# A nanobody against a bacterial ASCH domain

The surface that this nanobody covered, on a bacterial ASCH domain-containing protein, was formed by an acidic loop with hydrophobic residues among its glutamates, a pair of cysteines and the neighbouring strands.

Target sequence: MKALSVVTHAGELICSGKKTLEIRRWLPEEIPLIDLAIVQNQHRLSMERPTDEEGMVVAVVDVCCVREWDREDAESACSQWDSGWYAWELENIRVVRGKFKAPAKRRIYSIDIDYETLSFTEHYQKK

Starting nanobody: QVQLVESGGGLVQPGRSLRLSCAASGYIFRVISMAWYRQAPGKQRELVASISSGGSTDYADSVKGRFTISRDNGKNTVYLQMNSLKPEDTAVYYCNVGGGTYWGQGTQVTVSS

A model of the two together, with the target as the first chain:
Amino acid sequence: MKALSVVTHAGELICSGKKTLEIRRWLPEEIPLIDLAIVQNQHRLSMERPTDEEGMVVAVVDVCCVREWDREDAESACSQWDSGWYAWELENIRVVRGKFKAPAKRRIYSIDIDYETLSFTEHYQKK
Amino acid sequence: QVQLVESGGGLVQPGRSLRLSCAASGYIFRVISMAWYRQAPGKQRELVASISSGGSTDYADSVKGRFTISRDNGKNTVYLQMNSLKPEDTAVYYCNVGGGTYWGQGTQVTVSS
Repeated sequence: MKALSVVTHAGELICSGKKTLEIRRWLPEEIPLIDLAIVQNQHRLSMERPTDEEGMVVAVVDVCCVREWDREDAESACSQWDSGWYAWELENIRVVRGKFKAPAKRRIYSIDIDYETLSFTEHYQKK
Repeated sequence: QVQLVESGGGLVQPGRSLRLSCAASGYIFRVISMAWYRQAPGKQRELVASISSGGSTDYADSVKGRFTISRDNGKNTVYLQMNSLKPEDTAVYYCNVGGGTYWGQGTQVTVSS
């Protein structure tokens, strides 16, 4: 599967359905991103520390829209607005049953998980 | 807000041509994979043509050589050029972000003698 890492608060907010926008200064190579695994990290990733072996697979999402972030998006992004960022719309949010450890890495990366082995507790659909 | 709007459908005789347009707004269009689908009455919606963000194309066997998908990133628009139209091409045509769940209203194409 493809994966994207998020910080702990962001992962919790995605799993509760409160956070439906992920904010990045960079664009994916191509959308749609279907069955994108969300890996919650324990510490912020950087060039100096690019991997967190204690990551947690918390959700699976689809990204079918990327647009410029604007001020009205602050609530859905669960963040304070700032210019020059992109909003990735998170849809079809599936919360993983029995969340488990996997490495968290920067950008979009491949993770050794088979989608058919996952089960889910919650589904949040874009209206 | 993001939006996809199809246009260019109509009633035409067999052997004629039509050009469909799909105007996208609100997206960062240059990273989107786009596709055309069609649905005839009583049939399932089927993929007609797709175009990647990099311009790579793919076609259903029933339309190869007759239909051409293209994109204009400057106009945020995807096109379907339909040549040598047949009665079997009669359907509502939809554009879609490839594999996405959002669908526009579609545009009717009717090919009849």

Residues are numbered sequentially along each chain, not by an antibody scheme. Every structure and every verdict on binding came from computation, not experiment.

Initially, the binder's CDR1 made backbone hydrogen bonds with the target's Ile31 and Val66, CDR2 met its Glu30, and CDR3 reached its Pro32 and Glu91. Each variant was built on, and compared with, the best design so far, called the template.

## Around the target's acidic loop

Isoleucine in place of Ser53, in CDR2, gave much lower predicted affinity. Serine had hydrogen-bonded to the target's Glu30 through both side chain and backbone. Isoleucine has no hydroxyl, which may have mattered in this template, but the variant could not be placed reliably.

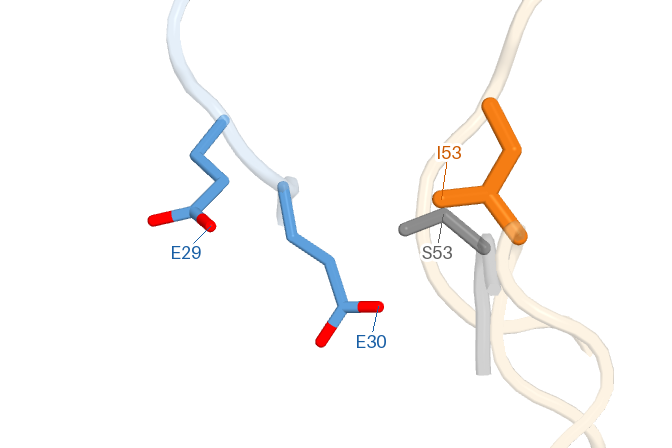
Isoleucine in place of Ser53, overlaid on the template's pose near the target's Glu29 and Glu30, with the old side chain gray, the new one orange and target residues blue. The close-ups each come from a single predicted structure, whose polar contacts are dashed; a bond that most other predictions lack is treated as absent in the text.

With tyrosine in place of Gly98, in CDR3, predicted affinity fell. Glycine had only grazed the target's Pro32. The variant's binding position was uncertain, so contacts could not explain the drop.

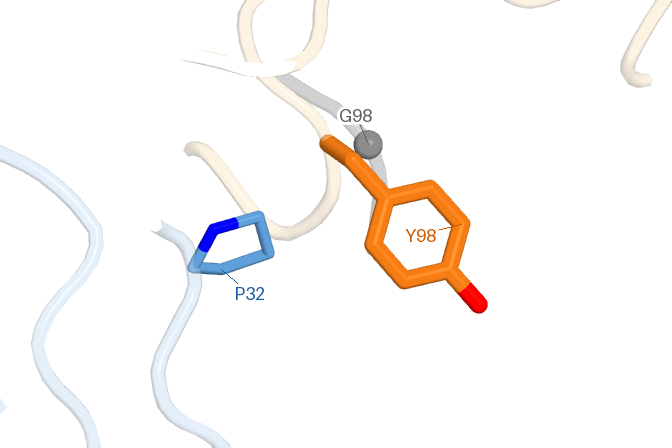
Tyrosine in place of Gly98, by the target's Pro32.

Tyrosine in place of Val31, in CDR1, together with arginine in place of Gly99, in CDR3, lowered predicted affinity sharply. Valine had rested against the target's Leu27 and shared a backbone hydrogen bond with its Ile31, while glycine had brushed its Ile34. No dependable complex emerged, and neither change could be blamed alone.

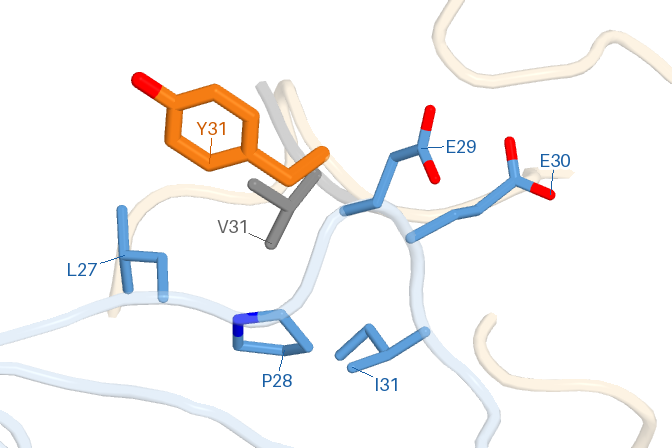
Tyrosine in place of Val31, overlaid on the template's pose by the target's Leu27 through Ile31.

Predicted affinity also fell steeply with glycine in place of Val31, again without a trustworthy model. Removing the side chain presumably sacrificed the hydrophobic contact with the target's Leu27 and loosened the backbone that bonded to its Ile31.

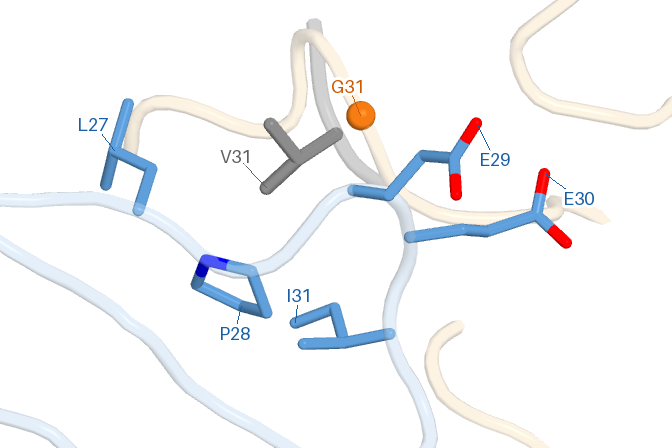
Glycine in place of Val31, overlaid on the template's pose by the target's Leu27 through Ile31.

The next variant had glutamine in place of Ser33, in CDR1, with arginine in place of Gly99 and serine in place of Gly100, in CDR3. Predicted affinity rose. Position 33 kept its backbone bond to the target's Ile31 but shifted its side-chain contact from Glu30 to Pro32. Arg99 also leaned on that proline, while Ser100 skimmed the target's Cys64 and Glu91. Longer side chains covering the proline may have helped, though no change was tested alone. This became the template.

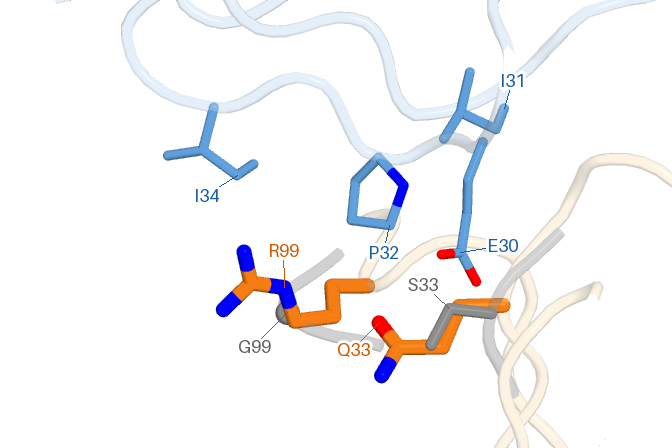
Glutamine in place of Ser33 and arginine in place of Gly99, by the target's Glu30, Ile31, Pro32 and Ile34.

## The target's cysteine pair

Phenylalanine in place of Tyr27, in CDR1, raised predicted affinity and was carried forward. Either ring lay against the target's Cys65, but now the binder's Ile32 and Tyr102 did too, and Ser100 met the target's Cys64. Dropping the hydroxyl perhaps allowed a closer fit to this fairly nonpolar patch, outweighing Ser53's lost backbone bond to the target's Glu30.

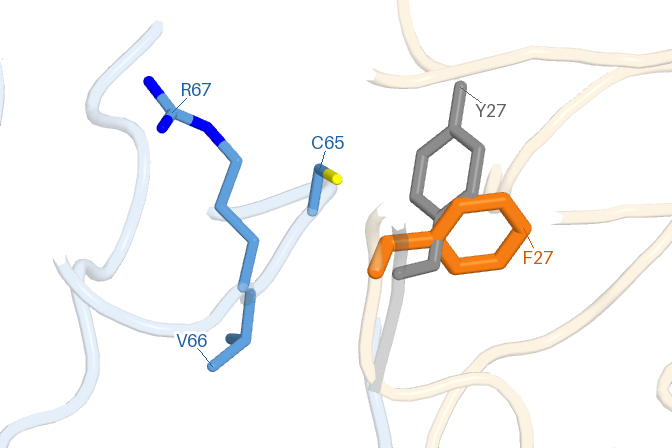
Phenylalanine in place of Tyr27, by the target's Cys65, Val66 and Arg67.

## CDR2 and the target's glutamates

With threonine in place of Val31 and glycine in place of Ser53, predicted affinity was much lower. Threonine kept the backbone bond to the target's Ile31 and touched its Glu29. Glycine gave up serine's hydrogen bond and most of its contact with the target's Glu30, although the binder's Gly54 backbone bonded there instead. Ser100 also left the target's Cys64. Either change could have been responsible.

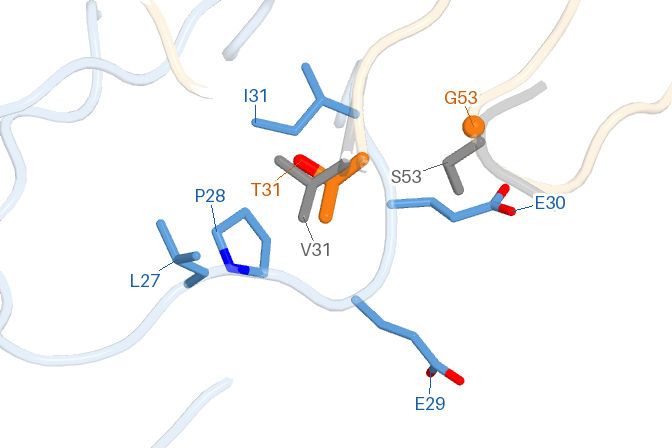
Threonine in place of Val31 and glycine in place of Ser53, by the target's Leu27 through Ile31.

Leucine in place of Ser52, in CDR2, left predicted affinity about the same. Leucine reached the target's Glu30, which serine had hardly met, while Ser53 traded its packing there for a backbone bond. The effects apparently cancelled.

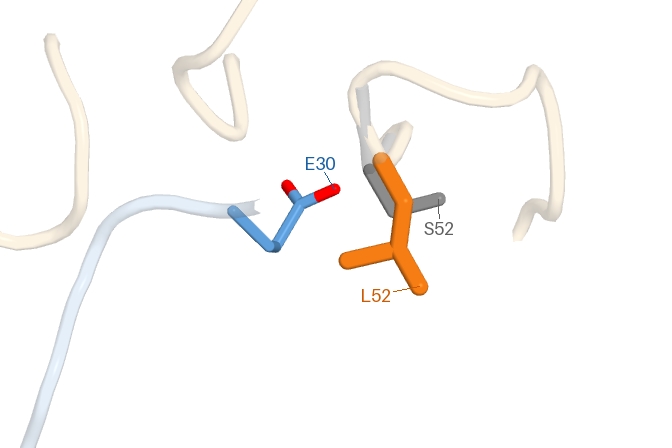
Leucine in place of Ser52, by the target's Glu30.

Arginine in place of Gly54, also in CDR2, made little difference to predicted affinity. Glycine had merely grazed the target's Glu30, whereas arginine lay against it, as Ser53 no longer did, and formed a salt bridge with Glu29. Such charge pairs often earn little when water competes for both partners.

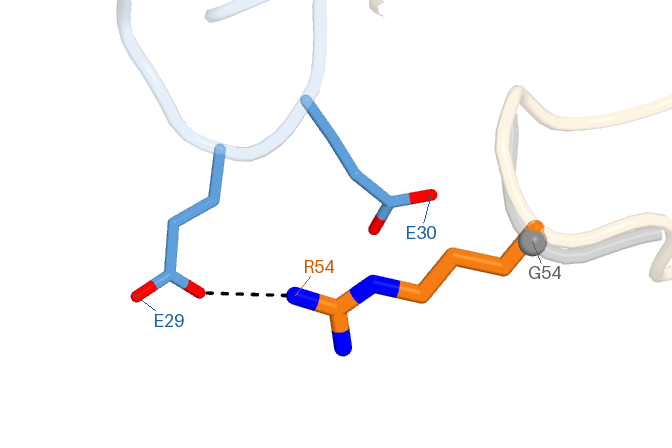
Arginine in place of Gly54, by the target's Glu29 and Glu30.

One variant combined proline in place of Gly26, in CDR1, threonine in place of Ser52 and arginine in place of Ser53. Predicted affinity fell a long way. Proline and threonine stayed at the fringe, near the target's Arg67 and Glu30 respectively. Arginine replaced serine's side-chain bond to Glu30 with a backbone one and also bonded to the backbone of the target's Glu29. Despite new contacts elsewhere, Gln33 and Arg99 left the target's Pro32, and Ile32 left its Cys65. That rearrangement may have been the cost, but no single cause was isolated.

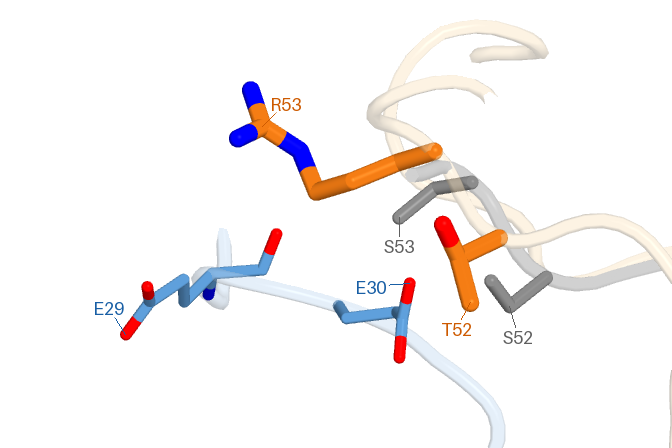
Arginine in place of Ser53 and threonine in place of Ser52, by the target's Glu29 and Glu30.

## CDR1 between loop and strand

Aspartate in place of Gln33 lowered predicted affinity. It kept the backbone bond to the target's Ile31 and the contact with Pro32, but brought a negative charge close to Glu30. Repulsion was the likely cause, and Ser53 lost its hold on that glutamate as well.

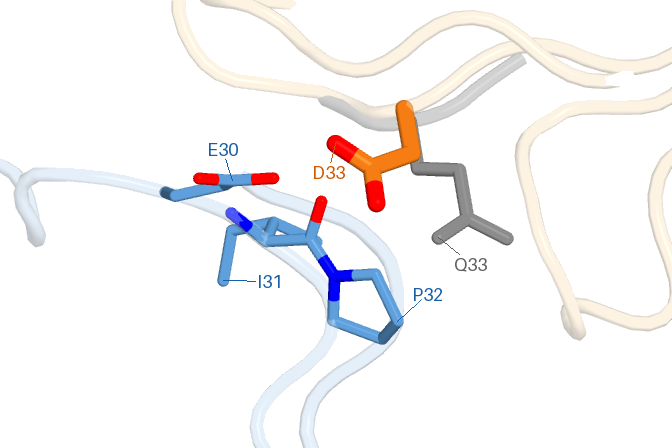
Aspartate in place of Gln33, by the target's Glu30, Ile31 and Pro32.

Alanine in place of Ile32 gave higher predicted affinity and a new template. Isoleucine had touched the target's Ile31 and Cys65; alanine kept only Ile31, while Ser53 regained its backbone bond to the target's Glu30. A smaller side chain may have let the loops settle more comfortably.

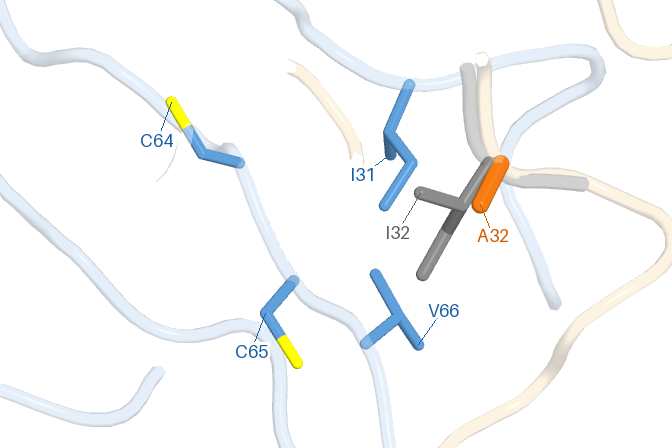
Alanine in place of Ile32, by the target's Ile31, Cys64, Cys65 and Val66.

Predicted affinity fell with phenylalanine in place of Ile28. Isoleucine had nestled among the target's Leu27, Val66, Arg67 and Tyr86, bonding backbone to backbone with Val66. The ring kept all this and reached Glu68 too, but Ser100 came away from the target's Cys64. The extra bulk may have nudged the binder out of position.

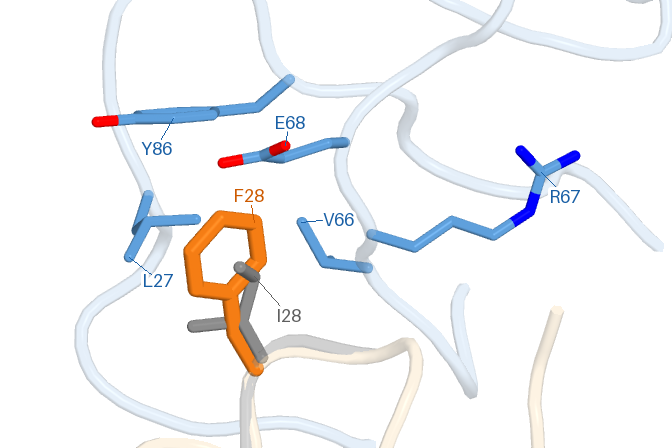
Phenylalanine in place of Ile28, by the target's Leu27, Val66, Arg67, Glu68 and Tyr86.

## CDR3 and CDR2 on either side of the loop

With tryptophan in place of Ser100, predicted affinity was lower. Serine had sat against the target's Cys64, but tryptophan found no lasting partner, perhaps being too large for that spot. Arg99 gained a salt bridge with the target's Asp62, while Ser53 lost its backbone bond to Glu30.

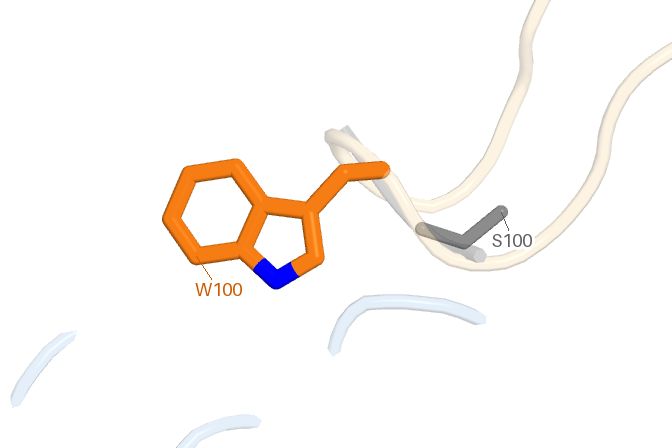
Tryptophan in place of Ser100, with the template overlaid on the variant's pose and no target residue near enough to draw.

Isoleucine in place of Ser53 and tyrosine in place of Gly98, made together, raised predicted affinity and were kept. Isoleucine preserved serine's backbone bond and packing with the target's Glu30. Tyrosine covered the target's Pro32, which glycine had only brushed, and Gln33 gained a hydrogen bond to Glu30. Aromatic rings stack well on proline, and glutamine may have supplied the polar partner that isoleucine could not. Each change alone had lowered predicted affinity in the starting design, so their effect evidently depended on each other or on the intervening changes.

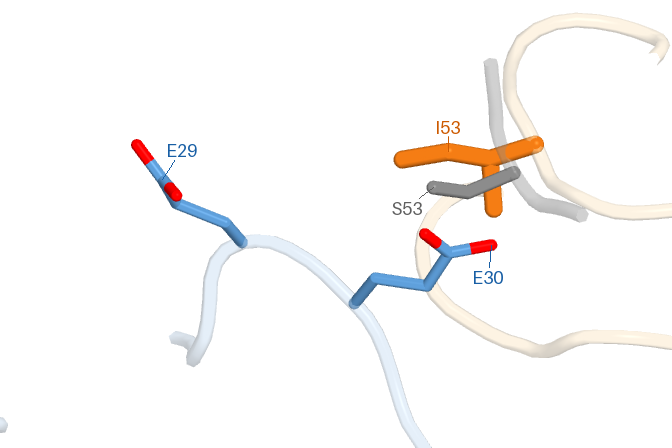
Isoleucine in place of Ser53, by the target's Glu29 and Glu30.

Lysine in place of Tyr98, serine in place of Arg99 and valine in place of Ser100 together gave far lower predicted affinity. Valine still met the target's Cys64, but positions 98 and 99 nearly lost its Pro32, and 99 left its Ile34. Gln33 lost the proline and its bond to Glu30, and Phe27 left the target's Cys65. Uncovering the proline plausibly mattered, though the changes were not separated.

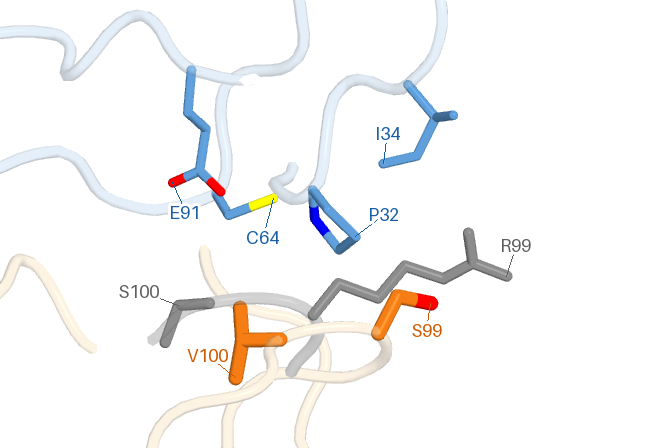
Serine in place of Arg99 and valine in place of Ser100, by the target's Pro32, Ile34, Cys64 and Glu91.

Predicted affinity held roughly steady with alanine in place of Ser52. Both residues scarcely reached the target's Glu30, and Gln33 lost its hydrogen bond there at no evident cost.

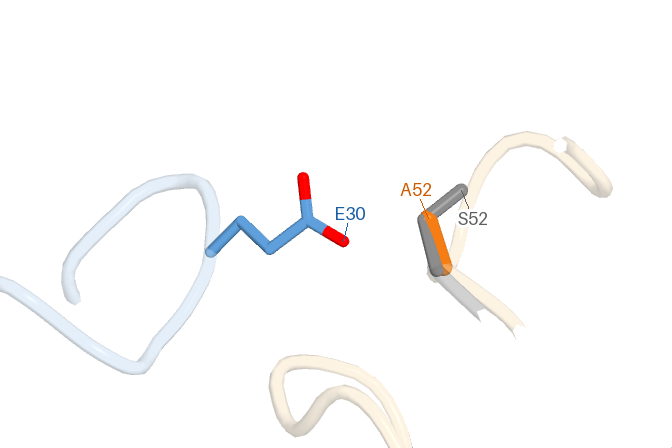
Alanine in place of Ser52, by the target's Glu30.

Glutamate in place of Arg99 made predicted affinity fall sharply. Like arginine, it lay along the target's Pro32 and Ile34, but Gln33 lost its contacts with Glu30 and Pro32. Reversing the charge beside an acidic surface probably unsettled the fit.

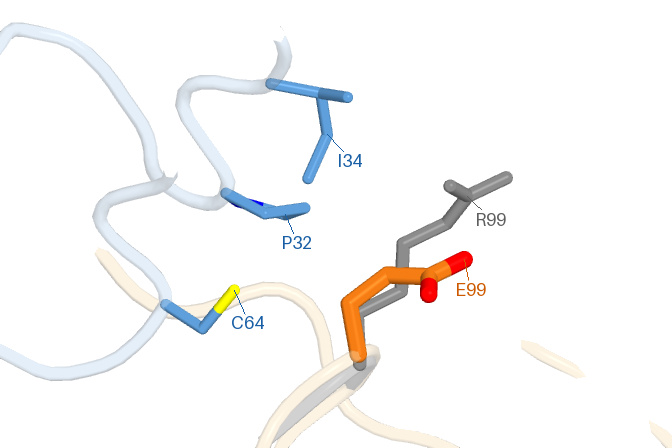
Glutamate in place of Arg99, by the target's Pro32, Ile34 and Cys64.

## The interface as a whole

The best design carried the new residues Phe27, Ala32, Gln33, Ile53, Tyr98, Arg99 and Ser100. Its predicted affinity was far higher than the starting design's, and its interface was modelled with confidence.

Final nanobody: QVQLVESGGGLVQPGRSLRLSCAASGFIFRVAQMAWYRQAPGKQRELVASISIGGSTDYADSVKGRFTISRDNGKNTVYLQMNSLKPEDTAVYYCNVYRSTYWGQGTQVTVSS

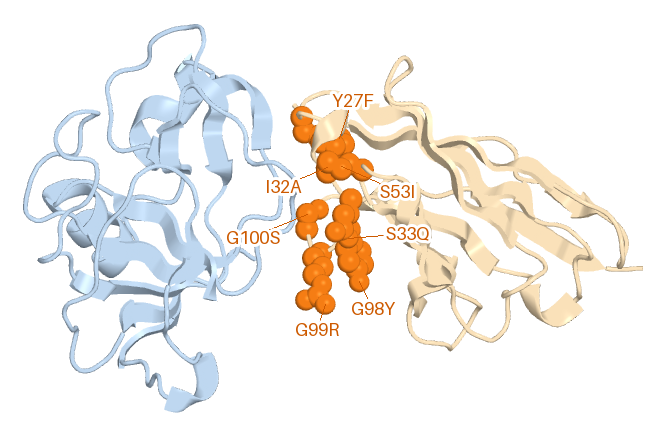
The final complex, with the target pale blue, the binder pale orange and the changed side chains as orange spheres.

The predictions favored a CDR1 whose backbone bonded to the target's Val66 and Ile31, with branched hydrophobic residues at binder positions 28 and 31, a plain aromatic ring at 27 against the target's Cys65, and a small residue at 32. They favored covering the target's Pro32 with neutral Gln33, aromatic Tyr98 and long, positive Arg99, and keeping position 100 small beside its Cys64. Position 53 held the target's Glu30, with isoleucine favored only alongside Tyr98 in the later template, while 52 and 54 tolerated the single changes tried. The predictions argued against negative charge at 33 or 99, extra bulk at 28 or 100, and stripping the side chain from 31.